Ranking nanobody variants against a NifU domain protein

The target is the NIF system FeS cluster assembly NifU N-terminal domain-containing protein from the Patescibacteria group.

Target sequence: MADVDKWVYSNIVKDHFMHPRGFLVGAPKEGEFDAEGEVGSPACGDIIRIWIKVDKATDRIKDIKWQTWGCATAIASASAFVEMIMKNGDMKIDEALKITPTEIAEYLGGLPSRKFHCSILADKAFKKAAENYRANQ

Starting nanobody, numbered sequentially along the chain: EVQLVESGGGLVQAGGSLRLSCAASGFTSDDFASGWYRQAPGKQRVVVASILGNGGTAYANSVKGRFTISRDNAKNTVYLQMNSLKPEDTAVYYCARWEFHGNILTFSWGQGTQVTVSS

Co-folded model of the target and the binder:
């Protein structure tokens, strides 16, 4: 017997879920990215991986991609995070590190319940990717 | 309401292959994403592969290169092709599906299909 859960999401969440920005199809090519970060949520069982390409001279994010094995909130929030970073041109790593889960949820027009905030993992995976990038400089 | 039925499991020798099917029926939507999860005895259920609304796929590191998720929307079916099977792949495999009907997101599990890989 299948389990069914129902929640009402905004049109913004639906768009990001169905048309995710920055989802990496397949595997990254050799040299395509400068660093990778992966985090999971023990409470939710979700896992996300982010790859970043950085302009060394300016510390700006040239490209950012992700894959997740998570729920709708994990997918939509990763898509929103990438859009927030990339939509006005590139962003410096330190600027992107300031983006909070609350800001991601607000960008999505809110989430159905505060319990879904634990599924916002993209900012944490990005922090890990940024740490790994800087450790290799 | 969407019903999911997994099939294609069974007993296979290490190195062998299986193809799992997840057929969806009932009131379905084309606005969906799907995934395959597995649960080994005494362990929690974990995702092994997902396919998103745009057709993009993602895999857990433990199955990458060996498993392929795909979908056939005309048949309302999602597949998991499992190659180079190992004893550690032994588990009950479940498909899961997220669908939008308008702005209502629903989430469904199937009943599961057993995969047993002998050494």

Every structure, gain, loss and neutral result below was computed rather than measured.

Round 1. Against the starting design, mutating asparagine 54 to methionine, phenylalanine 100 to aspartate and threonine 106 to aspartate was predicted to give a poorer binder. The variant could not be placed reliably. Binder Phe100 had rested against target Tyr9, Lys14 and Phe17, so replacing its ring with a small charged group is a plausible, unisolated cause.

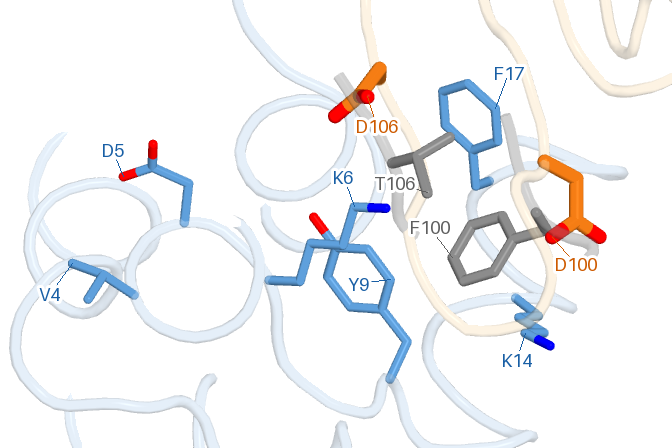
Phenylalanine 100 and threonine 106 to aspartate near target Asp5, Tyr9, Lys14 and Phe17, with old side chains gray, new ones orange and target residues blue. Only one of the repeated predictions is pictured each time, with dashes for its possible hydrogen bonds; the discussion ignores those that don't recur across predictions.

Round 2. The variant with asparagine 54 to valine, isoleucine 104 to tyrosine and phenylalanine 107 to arginine was expected to bind more readily than the start. Binder Ile104 had contacted only target Lys6, whereas the larger tyrosine also reached Trp7 and Val8. That may have helped offset the loss of binder Asp31's salt bridge to target Lys14. This variant became the baseline.

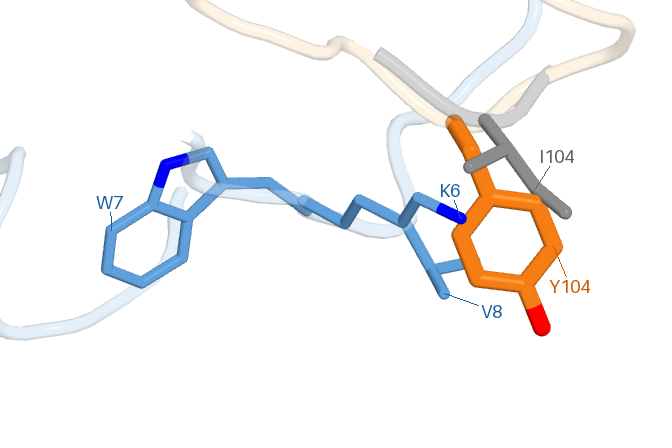
Isoleucine 104 to tyrosine beside target Lys6, Trp7 and Val8.

Round 3. Relative to the baseline, leucine 52 to glutamate, alanine 58 to valine and threonine 106 to tyrosine made a far poorer predicted binder. No dependable pose emerged. Binder Leu52 had sat against target Phe23 and Ile75, an oily surface that probably suits a carboxylate badly.

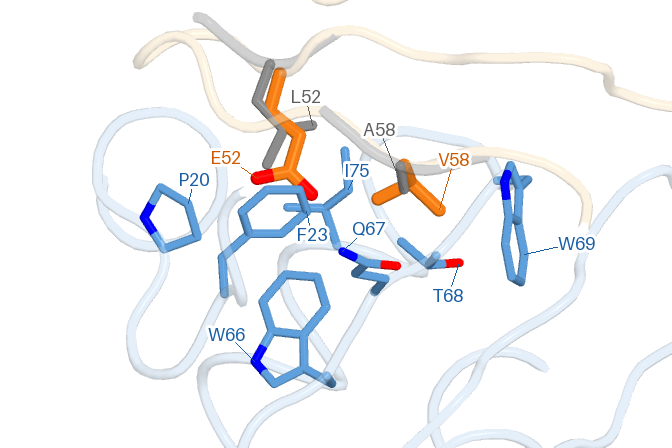
Alanine 58 to valine and leucine 52 to glutamate, overlaid on the earlier pose, near target Phe23, Trp69 and Ile75.

Round 4. Glycine 56 to isoleucine, tryptophan 98 to histidine and tyrosine 104 to methionine made the modeled interaction much weaker than the baseline's. The binding geometry was left uncertain. Two large CDR3 aromatics went at once, Trp98 from target Cys71 and Tyr104 from target Lys6 through Val8, so lost packing may have contributed.

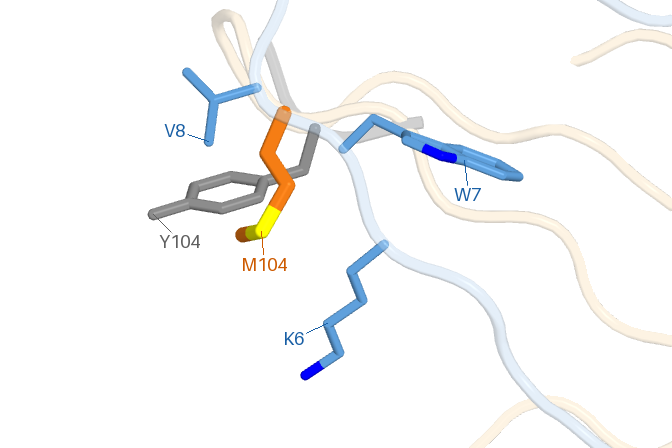
Tyrosine 104 to methionine beside target Lys6, Trp7 and Val8.

Round 5. With aspartate 31 to proline alone, predicted binding worsened. Binder Asp31 had leaned on target Met18, but the variant gave no trustworthy pose for comparison. Proline restricts the backbone and removes an amide hydrogen, which may have distorted CDR1.

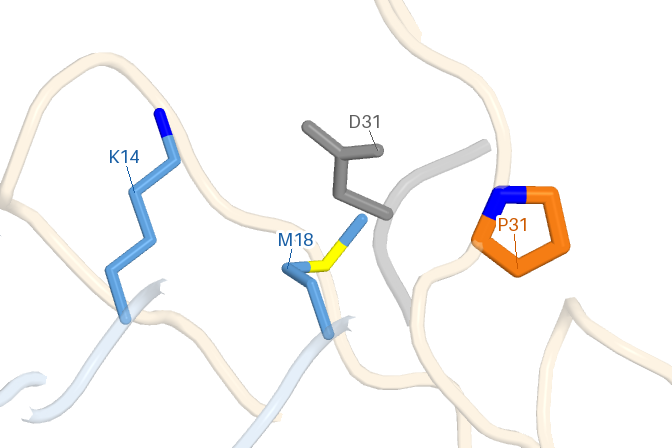
Aspartate 31 to proline near target Lys14 and Met18.

Round 6. Glycine 56 to isoleucine, threonine 106 to lysine and arginine 107 to tyrosine were modeled together and appeared to impair binding. The new side chains met target Phe23, Val4 and Cys71, respectively, and binder Tyr107 formed a backbone hydrogen bond with target Asp3. Binder Ala58 lost target Gln67, but the contacts do not readily explain the decline.

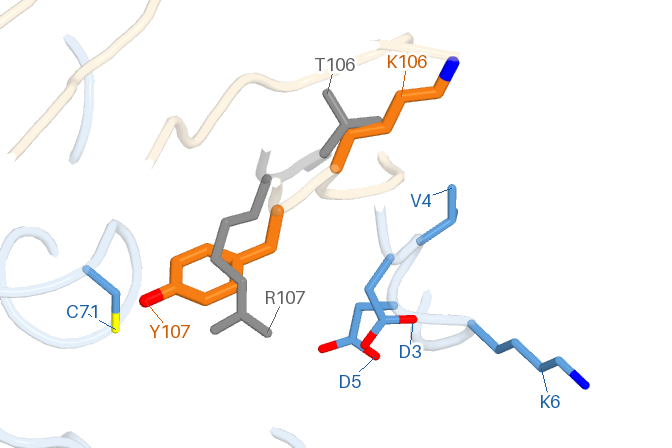
Arginine 107 to tyrosine and threonine 106 to lysine near target Asp3, Val4 and Cys71.

Round 7. Against the baseline, glycine 102 to leucine with arginine 107 to threonine was predicted to give a better binder. Binder Arg107 had only grazed target Asp3, while threonine, which favors extended strands, paired with it backbone to backbone. Tyr107 had made that bond too, so it cannot guarantee a gain. Binder Leu102 kept the backbone bond to target Lys14, and binder Glu1 and Gln44 picked up target Ala2 and Pro42, respectively. Both mutations were carried forward.

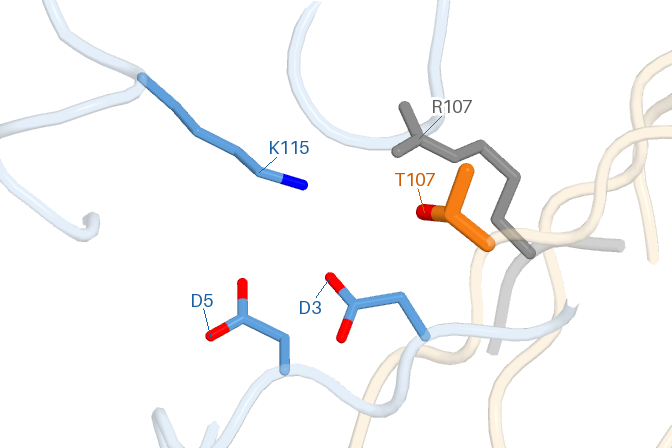
Arginine 107 to threonine near target Asp3, Asp5 and Lys115.

Round 8. The variant with tyrosine 104 to threonine and threonine 107 to glutamate was expected to bind less readily than the baseline. Binder Thr104 kept target Lys6 but lost Val8. Binder Glu107 shifted its backbone bond from target Asp3 to Asp5, bringing like charges together. Its new salt bridge to target Lys115 apparently did not compensate.

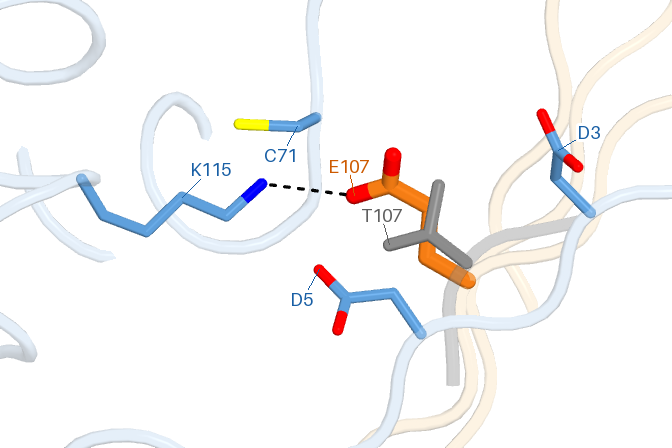
Threonine 107 to glutamate near target Asp3, Asp5 and Lys115.

Round 9. Relative to the baseline, alanine 58 to threonine with serine 108 to tyrosine made a much poorer predicted binder. Binder Thr58 added contact with target Thr68, and binder Tyr108 stayed on target Ala2. However, binder Ser50 and Gln44 lost their hydrogen bonds to the backbones of target Thr68 and Pro42. A branched residue at 58 may have crowded this closely fitted region.

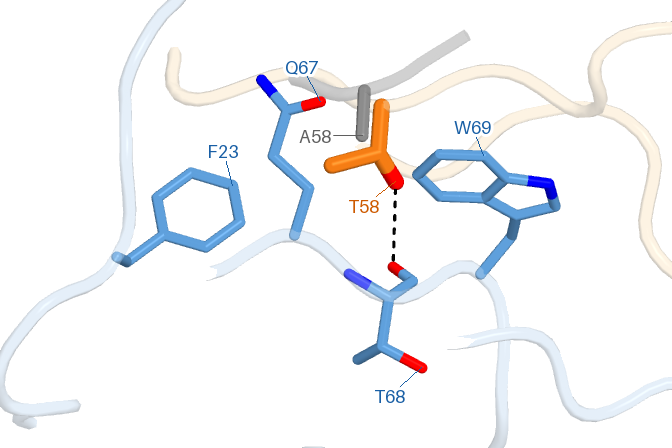
Alanine 58 to threonine beside target Gln67, Thr68 and Trp69.

Round 10. Aspartate 31 to glycine with serine 108 to asparagine left the computed interaction about as strong as before. Binder Gly31 only brushed target Phe17 and Met18, while binder Asn108 retained target Ala2. The Asp31 side chain therefore seemed dispensable, consistent with a backbone problem in round 5. Neither mutation was kept.

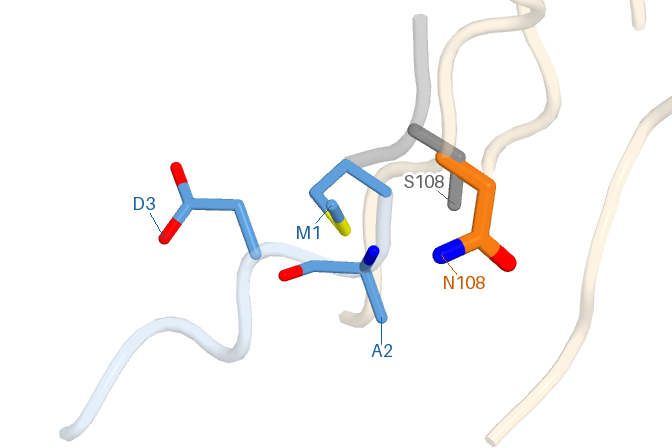
Serine 108 to asparagine beside target Met1, Ala2 and Asp3.

Round 11. With asparagine 103 to threonine, tyrosine 104 to threonine and threonine 107 to glutamate, predicted binding worsened. Binder Thr103 preserved backbone pairing with target Tyr9 but lacked asparagine's additional hydrogen bonds to target Tyr9 and Asn11. The other two mutations repeated their round 8 contacts and had already been unfavorable together, so the cost of Thr103 remained unclear.

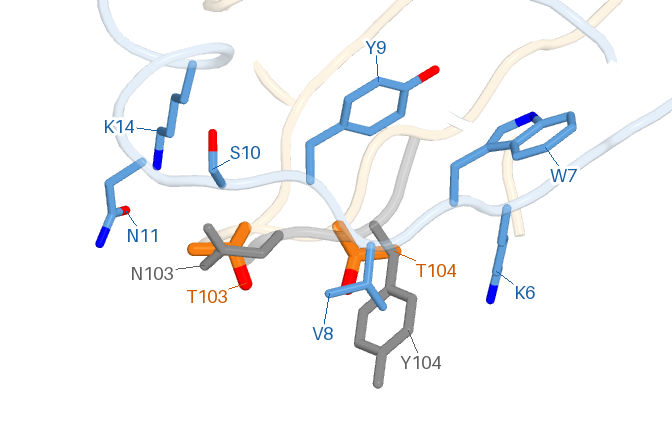
Asparagine 103 and tyrosine 104 to threonine near target Lys6, Val8, Tyr9 and Asn11.

Round 12. Phenylalanine 100 to arginine was modeled alone and appeared to impair binding severely. No reliable pose was found. The ring had fitted among target Tyr9, Lys14 and Phe17, where arginine would put a positive charge into a largely nonpolar site beside a lysine. Together with round 1, this suggested that neither charge suits the position.

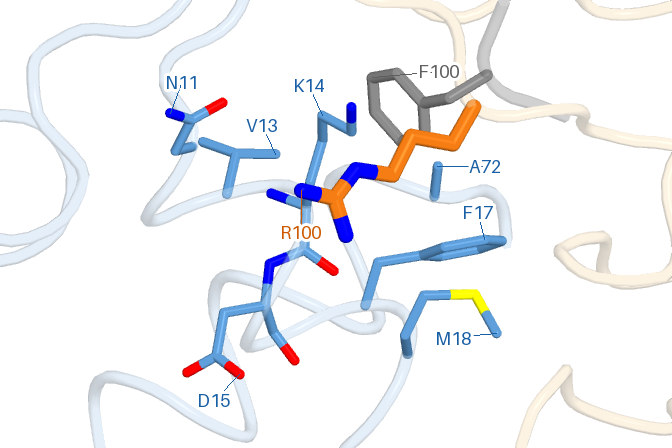
Phenylalanine 100 to arginine, overlaid on the earlier pose, near target Val13, Lys14 and Phe17.

Round 13. Against the baseline, serine 50 to valine, leucine 52 to isoleucine and leucine 105 to isoleucine were predicted to give a far poorer binder. The pose shifted. Binder Val50 lacked the hydroxyl that had bonded to target Thr68, and binder residue 52 left target Phe23 and Ile75 for Met18. Binder Ile105 kept its packing but lost the backbone bond to target Asp5. All three replacements branch next to the backbone, which may have spoiled the fit.

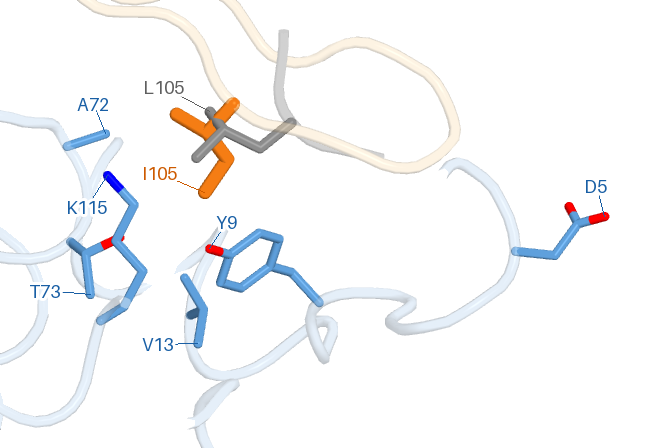
Leucine 105 to isoleucine near target Asp5, Tyr9 and Ala72.

Round 14. The variant with leucine 102 to glycine, asparagine 103 to threonine and tyrosine 104 to threonine was expected to bind less readily than the baseline. Binder Gly102 still bonded to target Lys14, but the threonines again gave up target Asn11 and Val8. The backbone partners of binder Leu105 and Thr107 also slid to target Trp7 and Asp5, possibly a less favorable register.

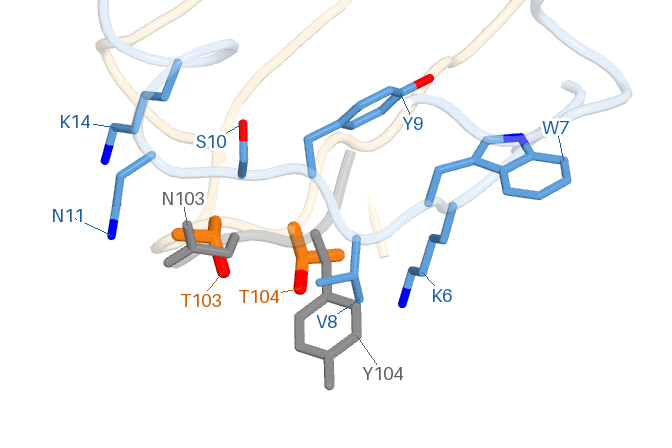
Asparagine 103 and tyrosine 104 to threonine along target Lys6 through Asn11.

Round 15. Relative to the baseline, phenylalanine 100 to valine with leucine 102 to isoleucine made a much poorer predicted binder. Binder Val100 kept the ring's neighbors, but binder Ile102 lost the bond to target Lys14. Binder Asn103 also lost its bonds to target Tyr9, as did binder Tyr59 its bond to target Trp69. Hydrophobicity alone seemed insufficient to keep the loop seated.

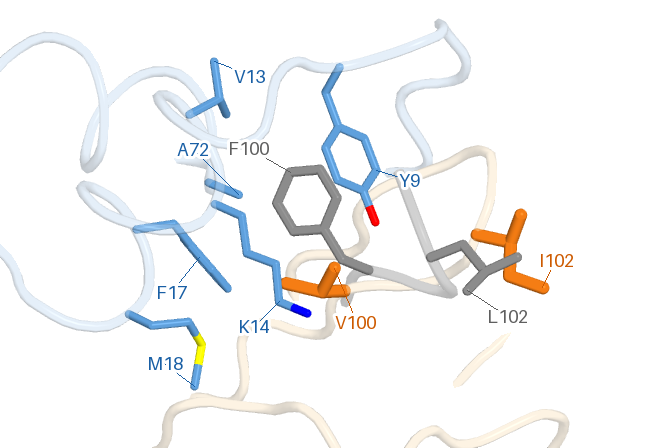
Phenylalanine 100 to valine and leucine 102 to isoleucine near target Tyr9, Lys14 and Phe17.

Round 16. Glycine 53 to proline made the modeled interaction stronger than the baseline's. Glycine had made no consistent contact, whereas the proline ring lay against target Phe17 and Met18, and binder Phe100 additionally reached target Val13. Proline probably covered more of this hydrophobic helix face and may have stiffened CDR2. It joined the baseline.

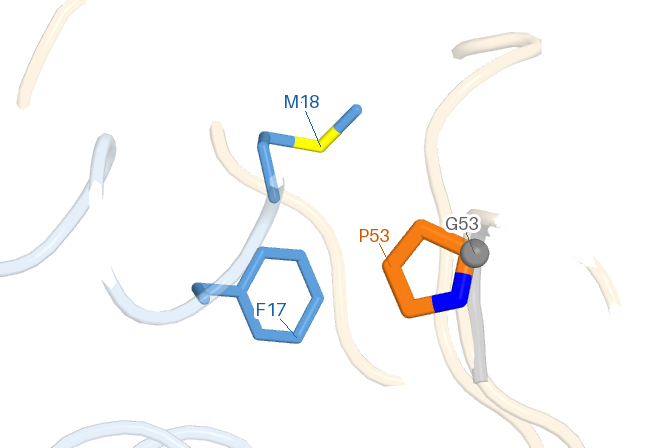
Glycine 53 to proline beside target Phe17 and Met18.

Round 17. With leucine 102 to phenylalanine, predicted binding held about level. The hydrogen bond to target Lys14 survived, and because it used the binder's backbone, the ring may have had little to add. Binder Val47 gained contact with target Asp46, but the baseline kept leucine.

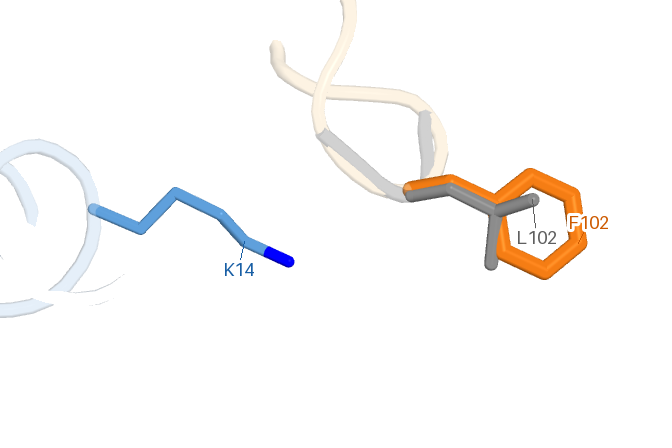
Leucine 102 to phenylalanine beside target Lys14.

The best design came from round 16 and was predicted to bind far better than the start, with moderate confidence in its interface. It differed from the start at Pro53, Val54, Leu102, Tyr104 and Thr107.

Final sequence: EVQLVESGGGLVQAGGSLRLSCAASGFTSDDFASGWYRQAPGKQRVVVASILPVGGTAYANSVKGRFTISRDNAKNTVYLQMNSLKPEDTAVYYCARWEFHLNYLTTSWGQGTQVTVSS

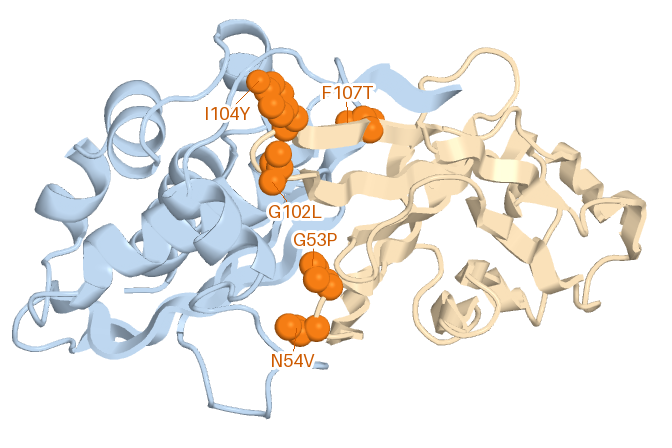
The final complex, with the target pale blue, the binder pale orange and side chains differing from the start as orange spheres.

The predictions favor a binder whose CDR3 pairs backbone to backbone along the target's N-terminal stretch, with Asn103, Leu105 and Thr107 opposite target Tyr9, Asp5 and Asp3. They also favor nonpolar cover for the target helix around Phe17, supplied by an aromatic ring at binder position 100 and a compact proline at 53. Those two preferences rest on single mutations.

Combined mutations point more tentatively to a binder with large aromatics at 98 and 104, a hydrogen-bonding amide at 103, leucine at 52, and small Ser50 and Ala58 against target Trp69. Binder position 102 appears to tolerate leucine or phenylalanine. The predictions disfavor charge at 100 and proline at 31 and, less certainly, glutamate at 52 or 107 and beta-branched replacements at 50, 52, 58, 100 and 102 through 105.